User: The target is CzrA, an HTH-type transcriptional repressor from Lactobacillales, and the binder is a 94-residue minibinder.

Target sequence: MTKQLDTQLSNQTVQMFKILGDQTRFRILYLLETKEWPVNAIAQELKMEQSAVSHQLRKLKEAKLVKSRREGKNILYSQADAHVYDLLHLALEHAQHTQN

Starting design: SEEEYEKLVEKRADEAYEIIGKENGDEDMAEIFVIFMGNIEDENGKNPSKEKVEKEKKKFKEINLEDDIKKNKKALKAFEKEFKIFEKEFLALQ

Computed backbone of the complex, before any changes:
Amino acid sequence: MTKQLDTQLSNQTVQMFKILGDQTRFRILYLLETKEWPVNAIAQELKMEQSAVSHQLRKLKEAKLVKSRREGKNILYSQADAHVYDLLHLALEHAQHTQN
Amino acid sequence: SEEEYEKLVEKRADEAYEIIGKENGDEDMAEIFVIFMGNIEDENGKNPSKEKVEKEKKKFKEINLEDDIKKNKKALKAFEKEFKIFEKEFLALQ
């Protein structure tokens, strides 16, 4: 018996992929998997302006893919969704496998 | 001094979260305010020129707050008011 895909779930899933399909946001997520990063360190690592990085982090936080906490004068970002990271790792493995 | 600057930034960060975040319902905008305060430091320390502060304020608002102008004008007004307070207190430290 084939179950129909719920429209709301389908739309939410597509939205997640659209968010993940950006080179800059992908690089940010990769950095955030294993540790917390302040915005200025992310910007330095990616060779980007802090204002541009904070804009992308805001999009990721709205999608609940990253979380933040304030530590004094710094805002530290980290991963918020381990399932998304499992998905990213599978995608990276697939991409590496198809290079041959 | 550096100690006075750190106290100012922490005080303004606490106020931004209370006023912009809690009272006006935009915690993300309060975060942007705190990030801005960290961004105005130059490579030589925590005392950037008045001209650089104004230039960075304008750039940061345009890039990070454009959508909020359309969605939460009260929070944006609170943000701008907190910027002016921070700027005034920061210049008083110079």

How does this design sit on the target?

Expert: Every structure and effect described here comes from a computer prediction of the interface, not from measurement.

Three binder helices meet the target. On helix 1, E6 and V9 engage target K73, while D14 and Y17 engage target R70. On helix 2, D28 and E31 form salt bridges with target K61, and I35 rests against target V39, S54 and I75. On helix 3, F60 and I63 cover target S51, N64 makes hydrogen bonds around target S54, and D68 pairs with target R58.

User: What happens in a trial of E6→K + E31→K?

Expert: The pair is predicted to impair binding severely. Binder E6 had a salt bridge with target K73, and binder E31 had one with target K61, plus hydrogen bonds to target S68 and Y77. With both charges reversed, no reliable pose emerges. Lysines facing lysines probably repel, though the trial cannot divide the blame.

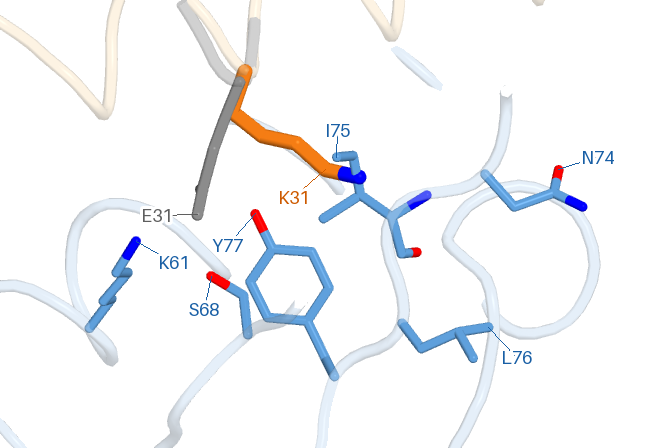
E31→K with target residues including K61, S68 and Y77, showing the old side chain in gray, the new one in orange and the target's residues in blue. Here and below, any dashes link polar atoms that lie close in one sampled model; only those that persist from model to model count as bonds in the text.

User: How about D14→Y, on helix 1?

Expert: It underperforms the starting design in silico by a wide margin. Tyrosine cannot replace the aspartate's salt bridge to target R70, and the binder can no longer be placed with confidence. Both the lost charge and the added bulk may matter.

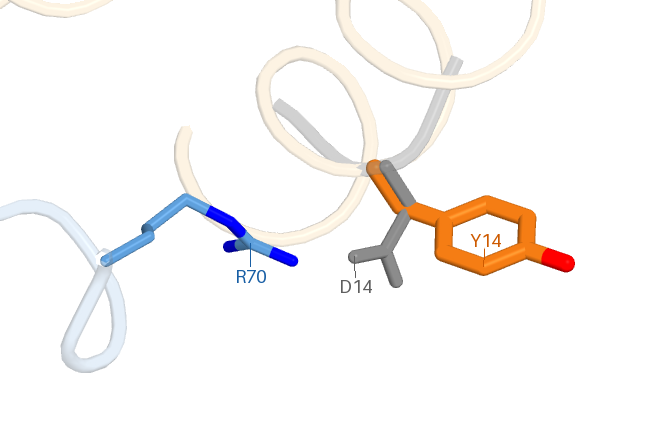
D14→Y with target R70.

User: And M29→F, on helix 2?

Expert: The modelled interaction gets weaker. Neither side chain touches the target consistently, but binder V34 loses its packing against target K73. The ring might shift the helix indirectly; the contacts do not settle it.

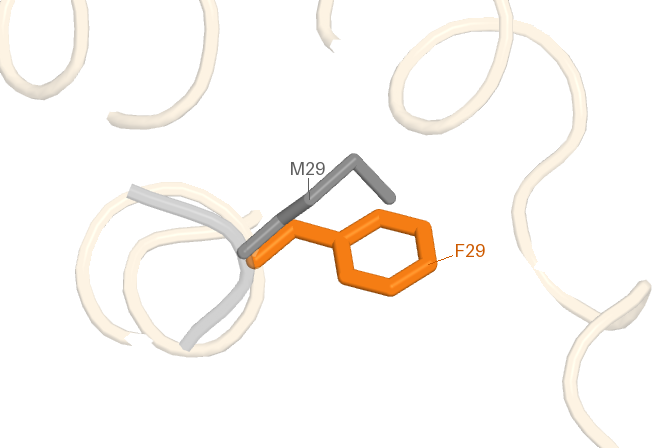
M29→F, with no target residue near enough to be drawn.

User: What does V34→L do on that helix?

Expert: Predicted binding stays about the same, so the starting design is retained. Leucine keeps valine's contacts with target K73 and I75 and also reaches target R70, while binder I35 loses touch with target I75. The gain and loss may cancel.

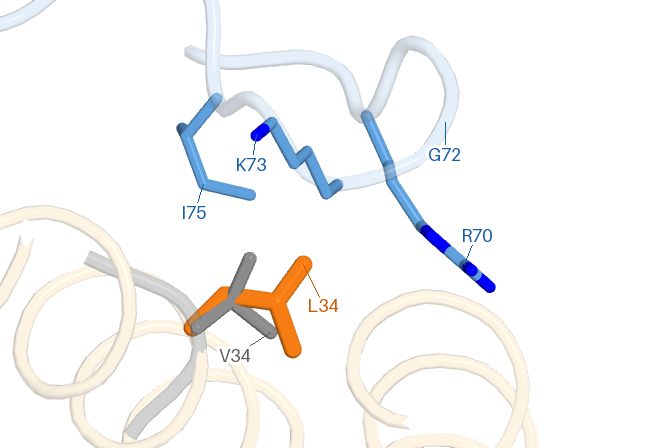
V34→L with target R70, G72, K73 and I75.

User: What about D14→N + E31→Y?

Expert: This combination is strongly disfavored by the calculation. It neutralizes the acids that paired with target R70 and K61, and leaves no trustworthy pose. Asparagine is close to aspartate in size, but its own effect cannot be separated from the tyrosine's.

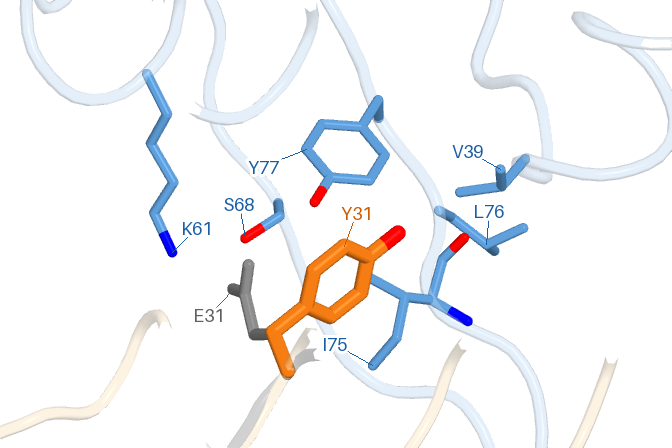
E31→Y with target residues including K61, S68, I75 and Y77.

User: How does D14→R fare?

Expert: It is predicted to impair binding. The salt bridge is gone, and the new arginine only grazes target R70. Yet reversing the charge costs less than tyrosine did, perhaps because a flexible side chain can bend away where a rigid ring cannot.

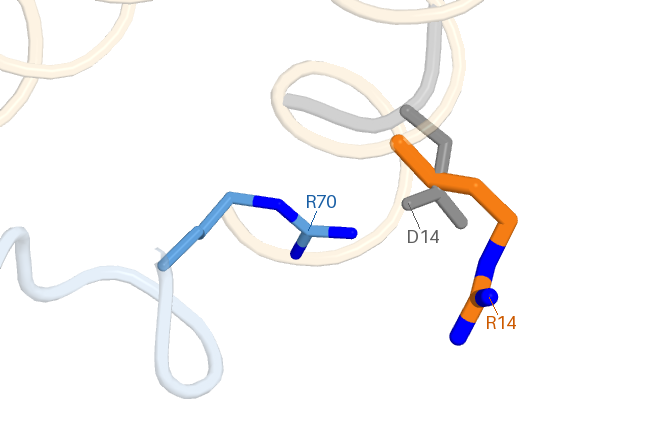
D14→R with target R70.

User: And E31→Y on its own?

Expert: The modelled interaction becomes far weaker. Glutamate tied together target K61, S68 and Y77 while lying against target I75; with tyrosine, the binder's placement is uncertain. This mutation is enough for a large loss without D14→N, which suggests the site needs glutamate's charge, its slimmer shape, or both.

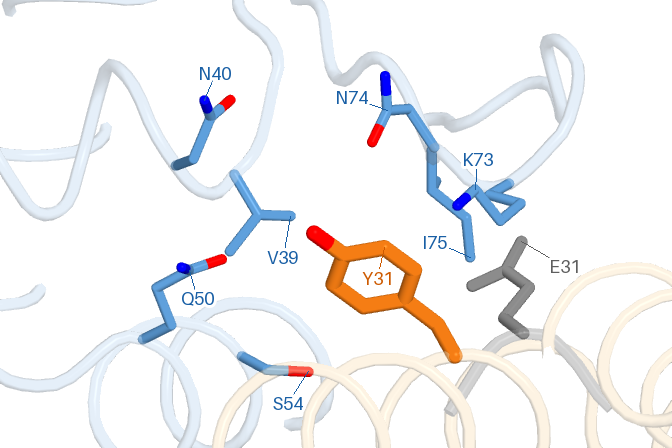
E31→Y with target residues including V39, Q50, S54 and I75.

User: What comes of E43→K, on helix 2?

Expert: It outperforms the starting design in silico and becomes the best design so far. The glutamate had no stable contact with the target, whereas lysine forms a salt bridge with target E49, so a positive charge appears to suit this acidic spot on a largely basic site. Nearby, binder D42 takes over from binder N39 in hydrogen bonding to target Q50.

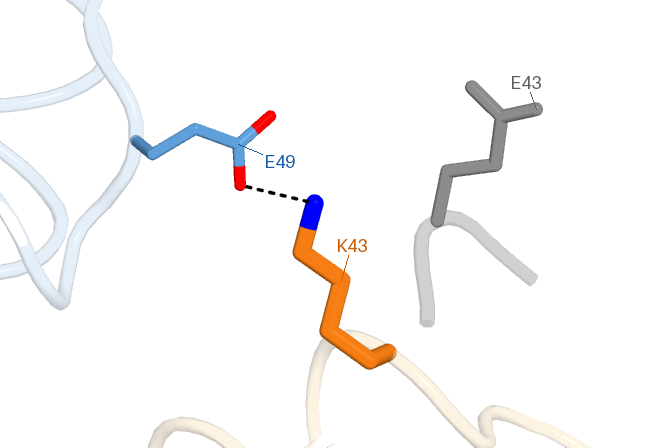
E43→K with target E49.

User: With K43 carried forward, what does F36→L + N39→S do?

Expert: The pair is favored by the calculation, and both helix 2 mutations are kept. Binder position 36 has no lasting target contact before or after, and serine sits against target Q50 as asparagine did. Binder F60 now reaches target Q50 too, which may outweigh binder D28 and E56 coming near the like charges of target E62 and E49. Neither mutation can be credited alone.

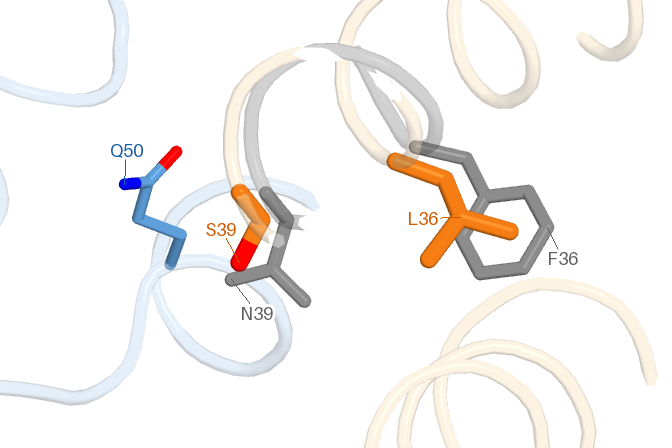
F36→L + N39→S with target Q50.

User: What about adding Y17→M, on helix 1?

Expert: It is predicted to improve binding and joins the best design so far. Methionine lies against target R70, as tyrosine did. Elsewhere, binder D28 gains packing with target R58, and binder E31 loses its hydrogen bond to target Y77. A flexible chain may fit along the arginine more easily than a ring, though the contacts offer no clear explanation.

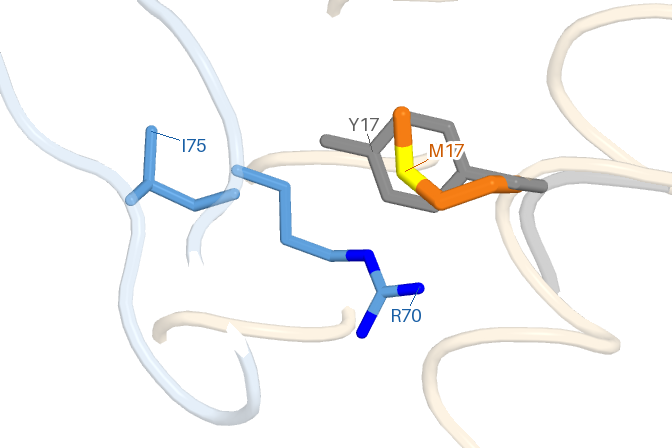
Y17→M with target R70 and I75.

User: How does D14→W do on that design?

Expert: It underperforms badly in silico. The salt bridge to target R70 is removed, and no dependable pose remains. As with tyrosine, a large aromatic ring seems a poor substitute for the small acid.

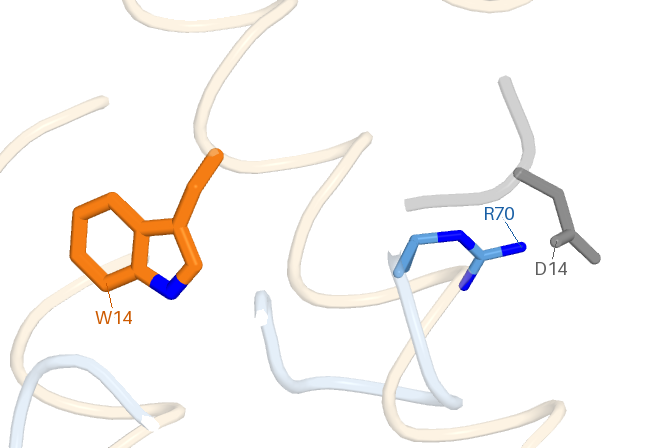
D14→W with target R70.

User: And V9→H, also on helix 1?

Expert: The calculation finds little difference, so valine stays. Histidine leans on target K73 just as valine does, which suggests this contact tolerates some change in size and polarity.

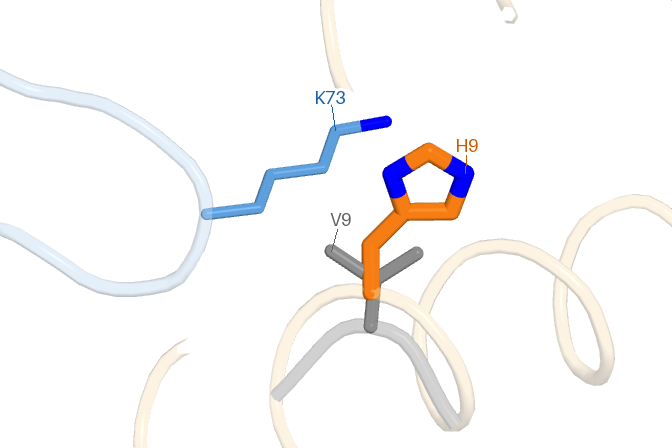
V9→H with target K73.

User: What is the effect of I35→M, on helix 2?

Expert: The modelled interaction is weaker than in the best design so far. Methionine keeps isoleucine's contacts with target V39, S54 and I75 and adds target Y77, so lost contacts do not explain it. The stiffer, branched isoleucine may simply fit this patch more snugly.

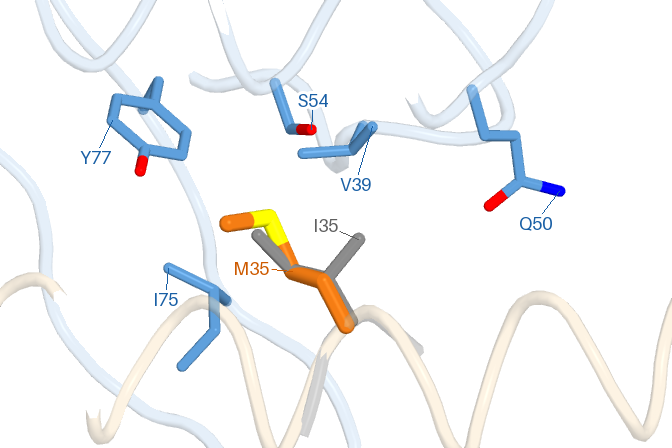
I35→M with target V39, Q50, S54, I75 and Y77.

User: On helix 3, what does N64→F do?

Expert: It is disfavored by the calculation. Asparagine made hydrogen bonds to target S54 and the backbone of target S51 and H55, and its own backbone bonded to target R58. Phenylalanine merely brushes that arginine, and binder D26 and D28 lose their salt bridges to it. New contacts from binder I32 to target R58 and binder D67 to target H55 apparently do not make up for this polar network.

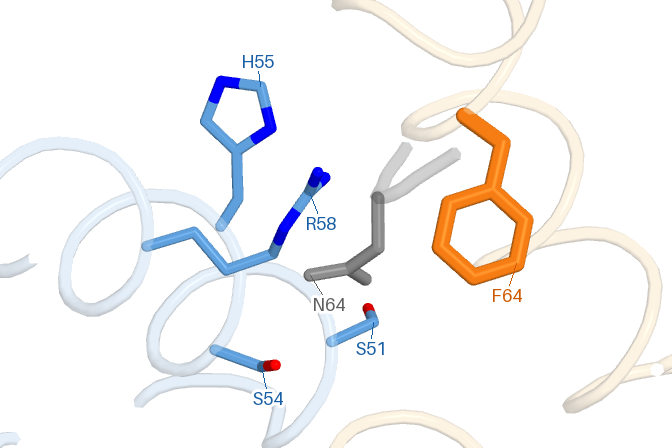
N64→F with target S51, S54, H55 and R58.

User: What about F60→V + N64→R?

Expert: Together they are predicted to impair binding greatly. Binder F60 covered target Q50 and S51, and binder N64 held its hydrogen bond network, but neither replacement keeps a consistent target contact. Binder K59 also comes away from target S51. Valine may be too short and arginine too long, although their separate costs are unknown.

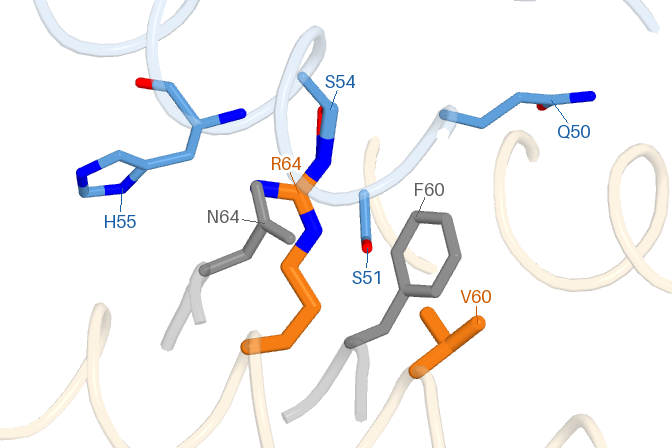
F60→V + N64→R with target Q50, S51, S54 and H55.

User: How does D42→H + D68→E turn out?

Expert: The modelled interaction weakens sharply. Binder D42, on helix 2, made hydrogen bonds to target N40 and Q50, and binder D68, on helix 3, paired with target R58. The variant has no convincing pose. Histidine changes both shape and charge, while glutamate only lengthens an acid, but either or both could be responsible.

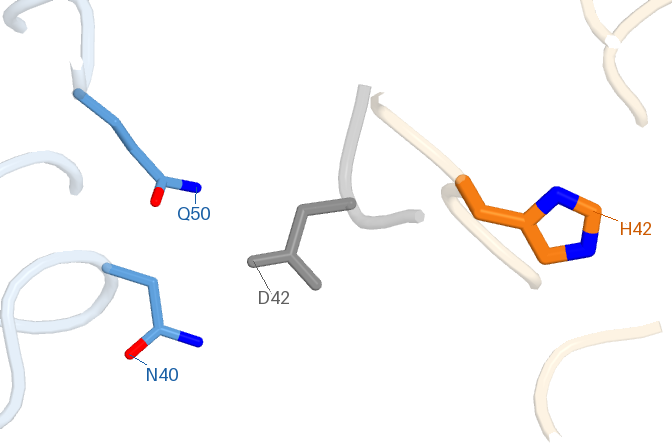
D42→H with target N40 and Q50.

User: And N64→D?

Expert: In silico, it underperforms the best design so far. Aspartate makes hydrogen bonds to target S54 and H55 and adds a salt bridge with target R58, but asparagine's bonds to the target backbone disappear. Target R58 also gains binder D67 as a partner while losing binder D26 and D28. Asparagine's amide can donate hydrogen bonds where a carboxylate cannot, which may matter more here than extra charge.

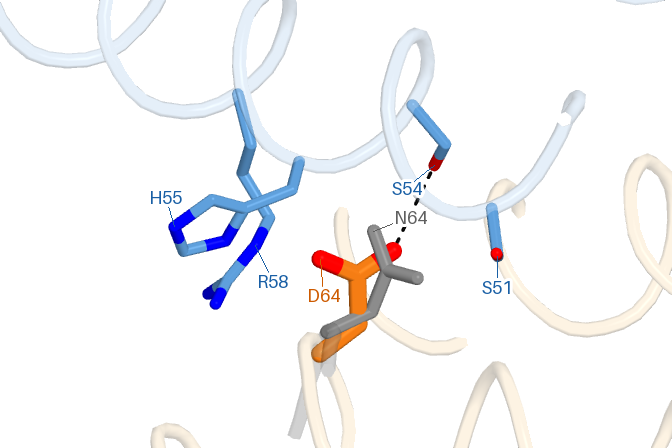
N64→D with target S51, S54, H55 and R58.

User: What happens with I32→Y + L65→E?

Expert: The pair is heavily disfavored by the calculation. On helix 2, isoleucine only skimmed target S54, whereas tyrosine packs against target S54 and R58 and hydrogen bonds to the latter. On helix 3, glutamate loses leucine's faint contact with target R58. That arginine again trades binder D26 and D28 for D67, and binder D42 loses its bond to target N40. The ring may displace useful partners, or the new charge may disturb the binder's own packing.

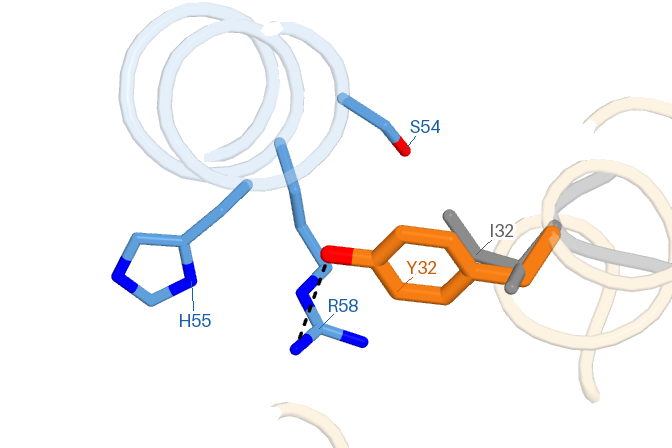
I32→Y with target S54, H55 and R58.

User: Which design is best overall?

Expert: The one carrying Y17→M + F36→L + N39→S + E43→K. It far outperforms the starting design in silico, and its interface is predicted with confidence.

Final design: SEEEYEKLVEKRADEAMEIIGKENGDEDMAEIFVILMGSIEDKNGKNPSKEKVEKEKKKFKEINLEDDIKKNKKALKAFEKEFKIFEKEFLALQ

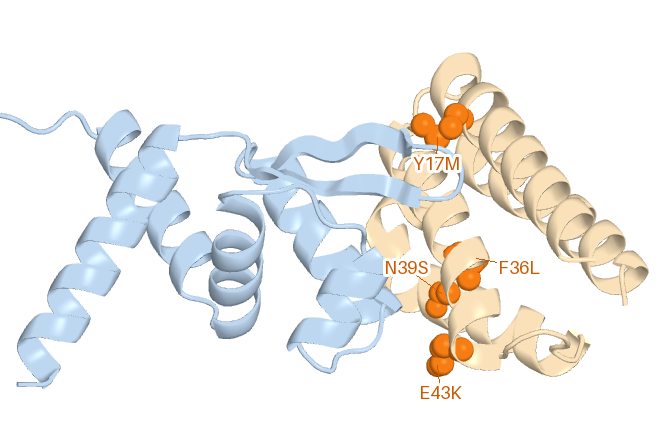
The whole final complex, with the target in pale blue, the binder in pale orange and the side chains that differ from the start as orange spheres.

User: What does this target want from a binder?

Expert: The predictions favor acids facing the target's basic residues. The clearest cases are binder D14 against target R70 and binder E31 against target K61. Binder E6 and E41 also pair with target K73, and binder D26, D28 and D68 with target R58, though no trial isolates them. Opposite target E49 the preference flips, and lysine is favored at binder position 43.

Between these charges, the calculations prefer a branched isoleucine at binder position 35 and an asparagine that can donate hydrogen bonds at 64. Methionine is favored at 17, and leucine at 36 with serine at 39 as a pair. Binder F60 and D42, both touching target Q50, look worth keeping, though the evidence comes only from paired mutations. Binder positions 9 and 34 show some tolerance.

The predictions argue against aromatic rings at binder positions 14, 29, 31 and 64, and against reversing the acids that face target lysines and arginines. They also caution against adding a contact to target R58 at the expense of its existing salt bridges.